# Side-chain choices in a minibinder against an Actinomycetota protein

The target was a protein from Actinomycetota annotated as containing a putative pyridoxamine 5'-phosphate oxidase domain.

Target sequence: MAQVIEENGELVIRLSLREKIFALHGNPRAKAVDLIATTESENPWSKEVLRGVRAPGTGIPYLVLLGTMRFKSGKDFTAIYKRGPVRIYEFKAGEFKRWVVSI

The binder was a 92-residue, three-helix minibinder with this starting sequence: SHYIRAVFAFAGNELYDFALEAYRVKEGLEEDPIITAEDLMEQLEDLRRDMRGILREIQADARESGDPIDAELARGFKALLRRFEGMVDAVQ

Folding the sequences together gives this model.
């Protein structure tokens, strides 16, 4: 499934071809120096973790959420494939405010 | 082929709903829009541009895998992008 890797000073979410289609997004990238926090959450299906509306992407509530979550001040990328825990990457700059990724 | 048709029917519906929301807000058909028409149009244009980048990544993935199903998915995504570009043009 989606995996976060670091290459050449960047953090990258590696998405398969099928995941890119379902997310309507390529591999998300961020500068490693822009990462300001990494936290974990046991319950990703909460308003504390998920914010905004999905546009675009694929979601089945409480099961899978793959794509962009948009809100007034920005957007988050989500790659949630199960009910289990997620890792939340917060950034000070770049395309997304956060990545929310199943672990 | 059922899998491929389902994938692009789903993706097409997501893009259509996005374009339709932009159209409704732009034409004043939405009673209480959360986002202005200008912001929605900008987001729609951003997605069009981003999808061109996504197509390049998908085509590269298909070449690397050599899987004929991946090549068919890449062709389907290209067709989807063309349809989406038409939707964006129609909203403007």
């Amino acid at each position: 499934m989606a995996q976060v890797i670091e290459e050449n000073g960047e953090l990258v979410i590696r998405l398969s071809l099928r995941e890119k289609i379902f997310a309507l997004h390529g591999n998300p990238r961020a500068k490693a120096v822009d990462l300001i926090a990494t936290t974990e959450s046991e319950n990703p299906w909460s308003k504390e973790v998920l914010r905004g509306v999905r546009a675009p992407g694929t979601g089945i509530p409480y099961l899978v959420l793959l794509g962009t979550m948009r809100f007034k001040s920005g957007k988050d990328f989500t790659a949630i494939y199960k009910r289990g825990p997620v890792r939340i990457y917060e950034f000070k700059a770049g395309e997304f405010k956060r990545w929310v990724v199943s672990i | 082929s059922h899998y491929i048709r389902a994938v692009f029917a789903f993706a097409g519906n997501e893009l259509y709903d996005f374009a339709l929301e932009a159209y409704r807000v732009k034409e004043g058909l939405e009673e209480d829009p959360i986002i202005t028409a200008e912001d929605l149009m900008e987001q729609l244009e951003d997605l069009r541009r981003d999808m061109r980048g996504i197509l390049r990544e998908i085509q590269a993935d298909a070449r690397e895998s050599g899987d004929p199903i991946d090549a068919e998915l890449a062709r389907g995504f290209k067709a989807l992008l063309r349809r989406f570009e038409g939707m964006v043009d129609a909203v403007q």

The target's site included a helix bearing nonpolar Leu17, Ile21 and Phe22, a following loop with Leu24 and His25, and a second stretch from Val53 to Gly59. Its charged residues included Lys20, Arg54, Arg70, Lys75 and Glu95.

All structures and outcomes described here were predicted by computation, not measured by experiment. Each variant was made from, and compared with, the best design so far, called the template.

## 1. Ala11Leu

Ala11Leu yielded a binder predicted to grip the target more firmly than the starting design. In helix 1, alanine had only grazed target Leu24, whereas leucine packed against both Ile21 and Leu24, probably filling a nonpolar gap. Binder Leu15 also gained contact with target Pro56, and binder Phe77 with target Leu24. This variant became the template.

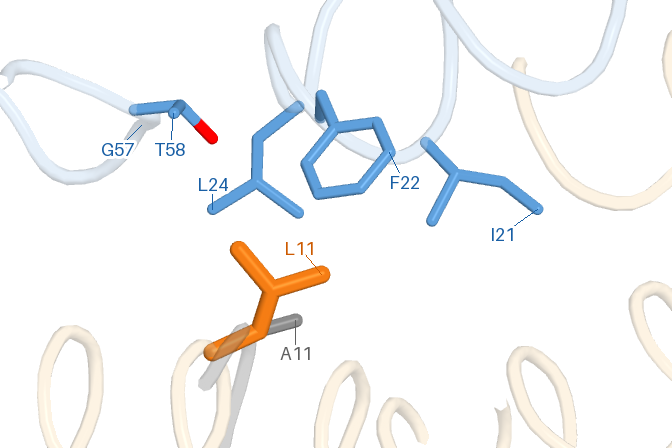
Ala11Leu is shown with target Ile21, Leu24 and Gly57, with the old side chain gray, the new one orange and target residues blue. The close-ups each come from a single predicted structure, whose polar contacts are dashed; the text goes by what most predictions agree on, which may be fewer bonds.

## 2. Phe18Asp/Asp61Phe

The predicted effect of Phe18Asp/Asp61Phe was strongly unfavorable for binding. In helix 1, Phe18 had rested on target Pro56; in helix 2, Asp61 had touched target Leu17 and formed a salt bridge with Lys20. The variant could not be placed reliably on the target. Losing either the nonpolar contact or the charge pair could have been responsible, and neither edit was kept.

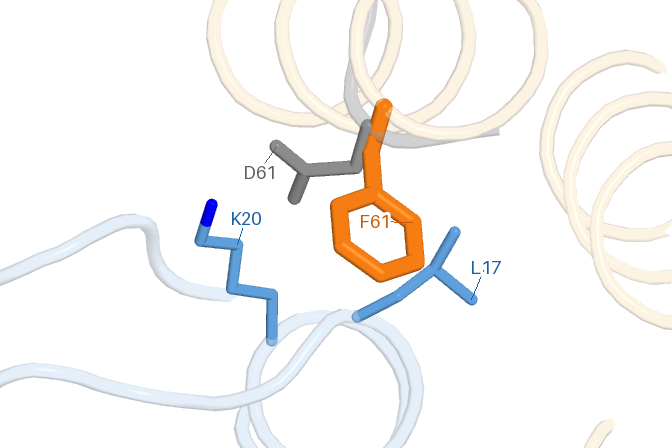
Asp61Phe is shown with target Leu17 and Lys20, with the variant laid onto the template's pose.

## 3. Gln43Met

Versus the template, the Gln43Met variant was predicted to be the weaker binder. Both side chains lay against target Arg70 from helix 2, while binder Ile58 lost contact with target Lys20. A polar amide may suit the arginine better than a thioether does. Gln43 stayed.

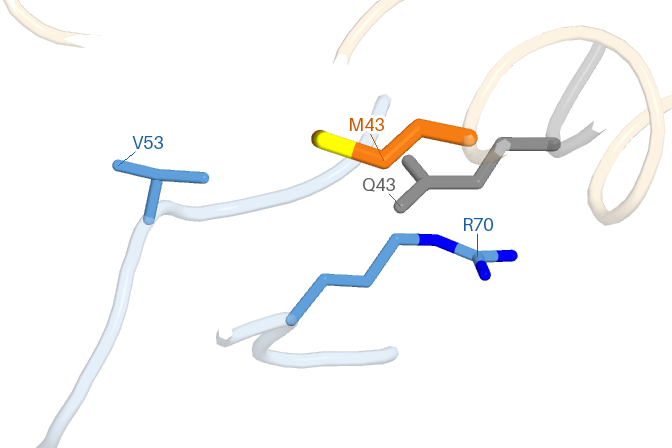
Gln43Met is shown with target Val53 and Arg70.

## 4. Phe18Trp

The Phe18Trp edit seemed to do little to predicted binding. The larger ring kept the contact with target Pro56 and reached Arg70, but binder Leu47 lost its own contact with that proline. Gain and loss may have cancelled, and the template stood.

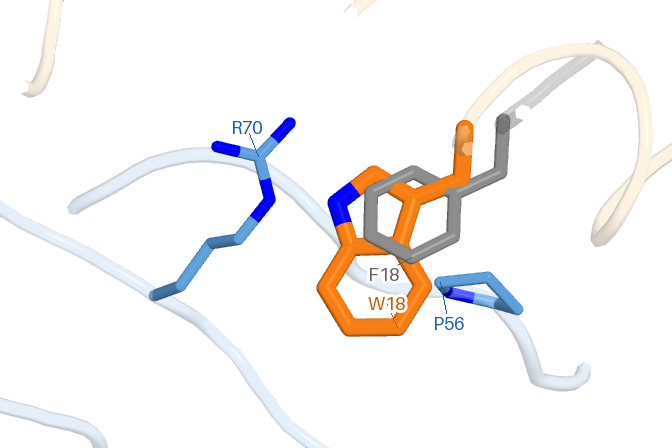
Phe18Trp is shown with target Pro56 and Arg70.

## 5. Glu14Tyr

Glu14Tyr yielded a binder expected to hold the target far less firmly. In helix 1, glutamate had formed a salt bridge with target Arg54; tyrosine lay on Pro56 instead. Binder Leu11 lost its packing against target Ile21 and Leu24, as did binder Leu15 against target Pro56. The bulky, neutral ring apparently cost both a charge pair and the fit of its neighbors, and it was not kept.

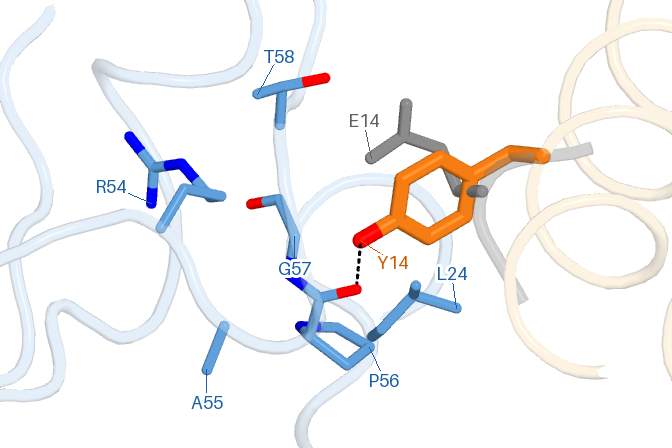
Glu14Tyr is shown with target Leu24, Arg54 and Pro56.

## 6. Glu57Val

The computed effect of Glu57Val was roughly neutral for binding. In helix 2, a salt bridge to target Lys20 gave way to packing against the same lysine. Binder Leu11 gained contact with target Gly57, while binder Asp61 lost contact with target Leu17. This charge pair seemed replaceable, but the template retained Glu57.

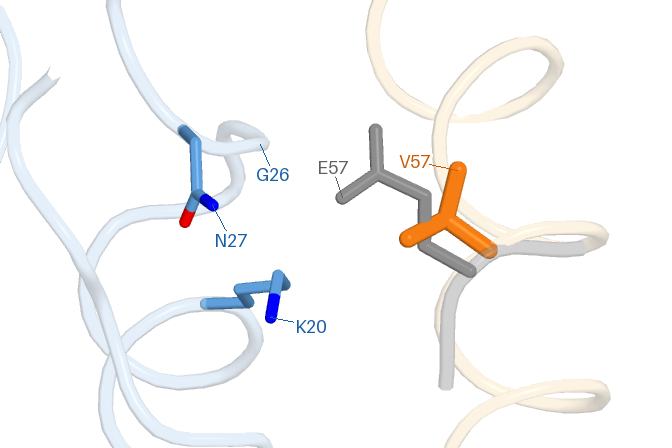
Glu57Val is shown with target Lys20, Gly26 and Asn27.

## 7. Glu14Lys/Glu21Tyr

Against the template, Glu14Lys/Glu21Tyr was modelled as the weaker binder. Lys14 lost the salt bridge to target Arg54 and found no lasting partner. Binder position 21, also in helix 1, had none before or after. Placing a positive charge near the arginine was a plausible cause, although this variant could not separate the edits. Both were dropped.

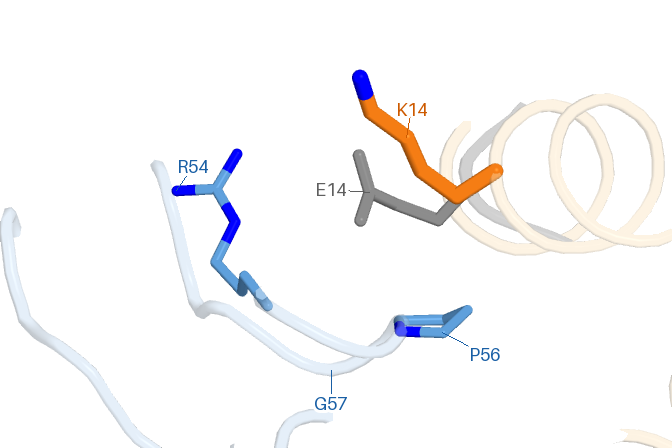
Glu14Lys is shown with target Arg54, Pro56 and Gly57.

## 8. Glu14His

The Glu14His edit appeared to hurt predicted binding. Histidine made no persistent target contact, and binder Leu11 and Leu15 lost their packing on target Leu24 and Pro56, respectively. Tyrosine, lysine and histidine all lacked the negative charge that complemented target Arg54, which probably explained the preference for glutamate. Glu14 remained.

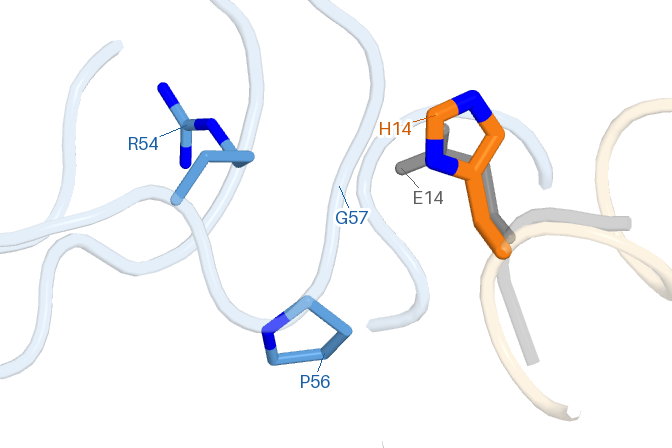
Glu14His is shown with target Arg54, Pro56 and Gly57.

## 9. Glu21Tyr

Glu21Tyr alone gave a binder predicted to grip less firmly. Neither side chain touched the target consistently, so the contacts did not explain the result. It did mean that the decline in variant 7 could not be assigned to Glu14Lys alone. The template was unchanged.

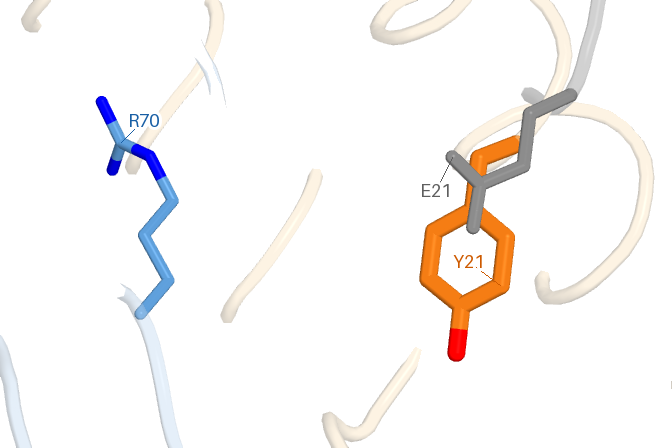
Glu21Tyr is shown with target Arg70.

## 10. Met51Leu/Phe77Val

The modelled effect of Met51Leu/Phe77Val was unfavorable for binding. Position 51 in helix 2 only brushed target Leu24 with either side chain. In helix 3, Phe77 had covered target Ile21 and Leu24, whereas valine reached only Ile21. Several contacts shifted elsewhere: binder Asp46 gained a salt bridge to target Lys75, for example, while binder Asp61 lost its bridge to target Lys20. Reduced nonpolar coverage may have mattered, but neither edit was tested alone, and neither was kept.

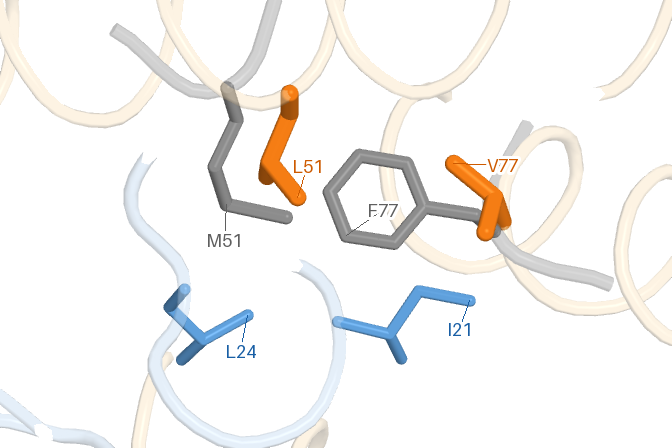
Met51Leu/Phe77Val is shown with target Ile21 and Leu24.

## 11. Leu15Val

Versus the template, Leu15Val was predicted to be about as good a binder. Leucine in helix 1 had packed against target Pro56, while the shorter valine only skimmed Pro56 and Leu24. Close packing here apparently contributed little. Leu15 was retained.

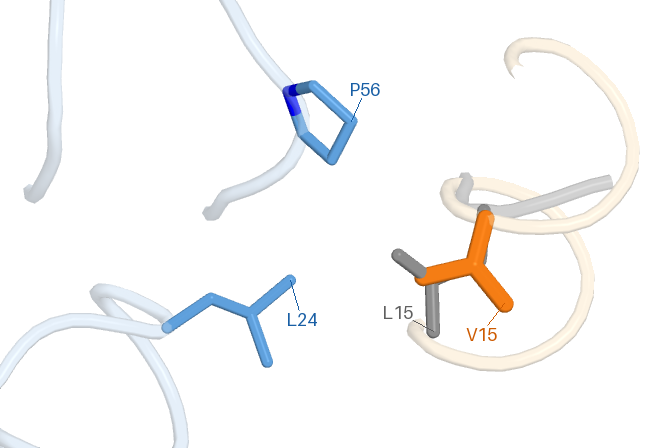
Leu15Val is shown with target Leu24 and Pro56.

## 12. Phe10Tyr

The Phe10Tyr edit seemed to help predicted binding. In helix 1, phenylalanine had scarcely reached target Gly57 and Thr58. Tyrosine packed against Thr58 and hydrogen-bonded to the backbone of target Gly59. Binder Glu14 also gained packing on target Pro56 and a hydrogen bond to the Gly57 backbone. The added hydroxyl probably suited this stretch because glycines leave backbone polar groups accessible. This variant became the template.

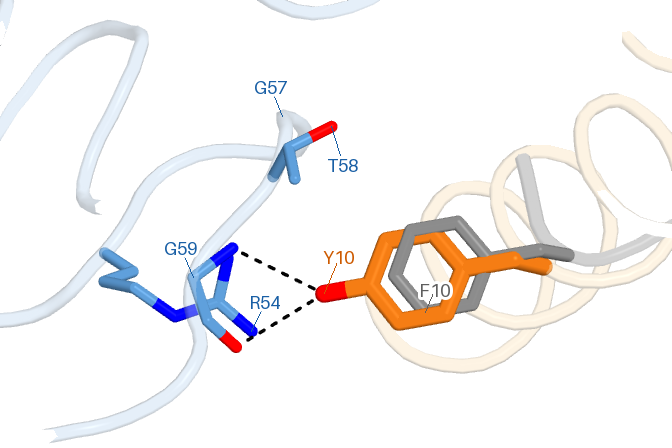
Phe10Tyr is shown with target Gly57, Thr58 and Gly59.

## 13. Ile54Ala

Ile54Ala yielded a binder computed to hold the target more firmly. Isoleucine in helix 2 had contacted target Leu24 and His25; alanine kept only His25. Binder Leu47 now reached target Leu24, and binder Asp46 paired with target Arg70. Binder Tyr10 moved its hydrogen bond from target Gly59 to Gly57 and left Thr58, while binder Glu14 left target Pro56. The smaller side chain may have let the helix settle more comfortably against the target loop. The edit was carried forward.

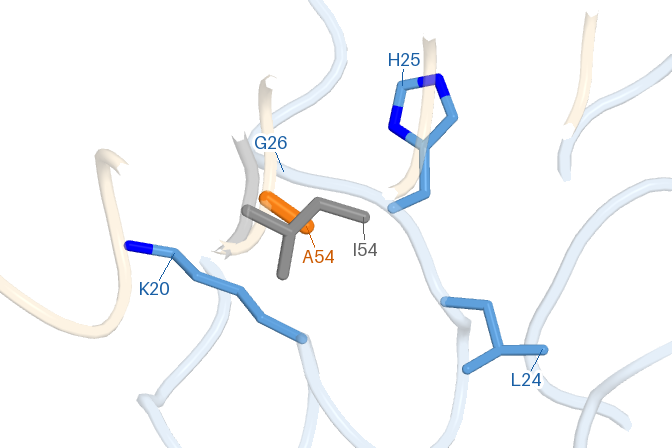
Ile54Ala is shown with target Leu24 and His25.

## 14. Ile35Phe/Asp50Lys

The predicted effect of Ile35Phe/Asp50Lys was favorable for binding. In a binder loop, Ile35 had made no lasting contact, whereas phenylalanine lay against target Val53, Arg70 and Phe71. In helix 2, Asp50 had sat near the similarly charged target Glu95. Lysine formed a salt bridge with it and kept contact with target His25, although it approached the positive Lys75.

Binder Tyr10 regained target Thr58, and binder Glu14 regained target Pro56 and Gly57. Binder Gln43 lost its packing on target Arg70, binder Asp46 lost its bridge to that arginine, and binder Leu47 left target Leu24. Both added burial and better charge matching could have contributed, and the edits entered the template together.

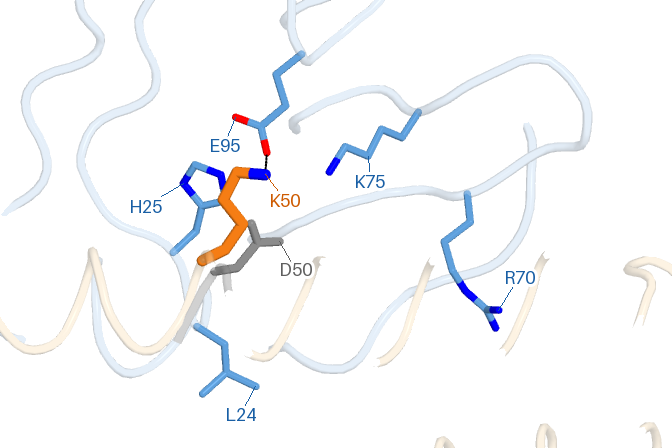
Asp50Lys is shown with target His25, Lys75 and Glu95.

## 15. Asp46His

Compared with the template, Asp46His was expected to bind about equally well. Aspartate in helix 2 had paired with target Lys75 but lain near the negative Glu95. Histidine hydrogen-bonded to both and packed against Glu95. Relief of repulsion may have offset the lost salt bridge. Asp46 stayed.

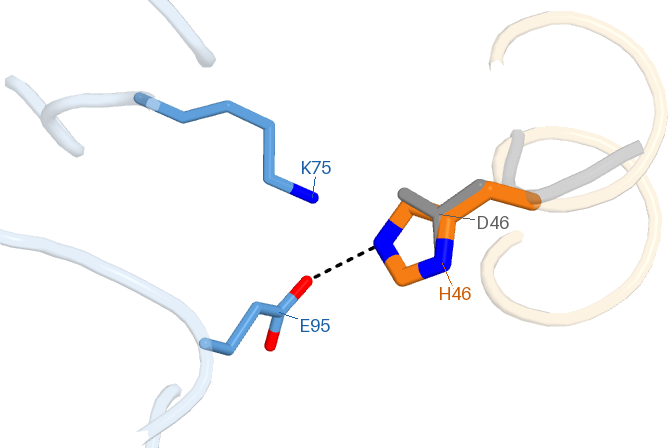
Asp46His is shown with target Lys75 and Glu95.

## 16. Ile58Leu

The Ile58Leu edit seemed to leave predicted binding much the same. Both isomers packed from helix 2 against target Leu17, Lys20 and Ile21, suggesting that the position of the branch mattered little. The template kept Ile58.

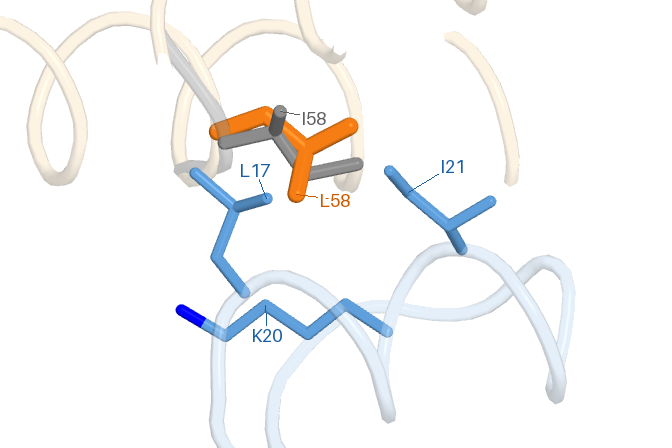
Ile58Leu is shown with target Leu17, Lys20 and Ile21.

## The final design and the target's preferences

The best design was variant 14, carrying Phe10Tyr/Ala11Leu/Ile35Phe/Asp50Lys/Ile54Ala. It was predicted to bind far better than the start, with a confidently modelled interface.

Final sequence: SHYIRAVFAYLGNELYDFALEAYRVKEGLEEDPIFTAEDLMEQLEDLRRKMRGALREIQADARESGDPIDAELARGFKALLRRFEGMVDAVQ

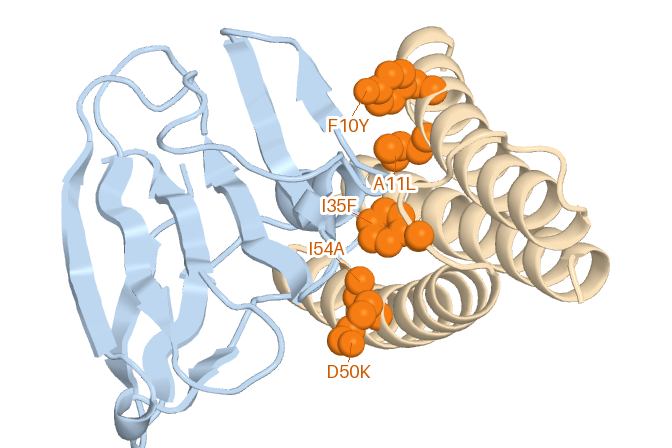
The final complex is shown with the target pale blue, the binder pale orange and side chains that differ from the start as orange spheres.

The predictions favored nonpolar coverage around target Ile21 and Leu24, supplied by binder Leu11 and Phe77, with Phe8, Leu73 and either isoleucine or leucine at 58 alongside. Along target Arg54 to Gly59, they favored tyrosine at binder position 10 and glutamate at 14. They also preferred a small alanine at binder position 54 and, as a pair, an aromatic ring at 35 and a positive charge at 50 facing target Glu95.

The predictions argued against replacing binder Glu14, and against methionine at 43 or tyrosine at 21; in the final model, the original residues at those last two positions made polar contacts with target Arg70. Phe18Asp/Asp61Phe and Met51Leu/Phe77Val were disfavored as pairs, while binder positions 15, 46 and 57 tolerated the alternatives tried, as did 18 when it stayed aromatic.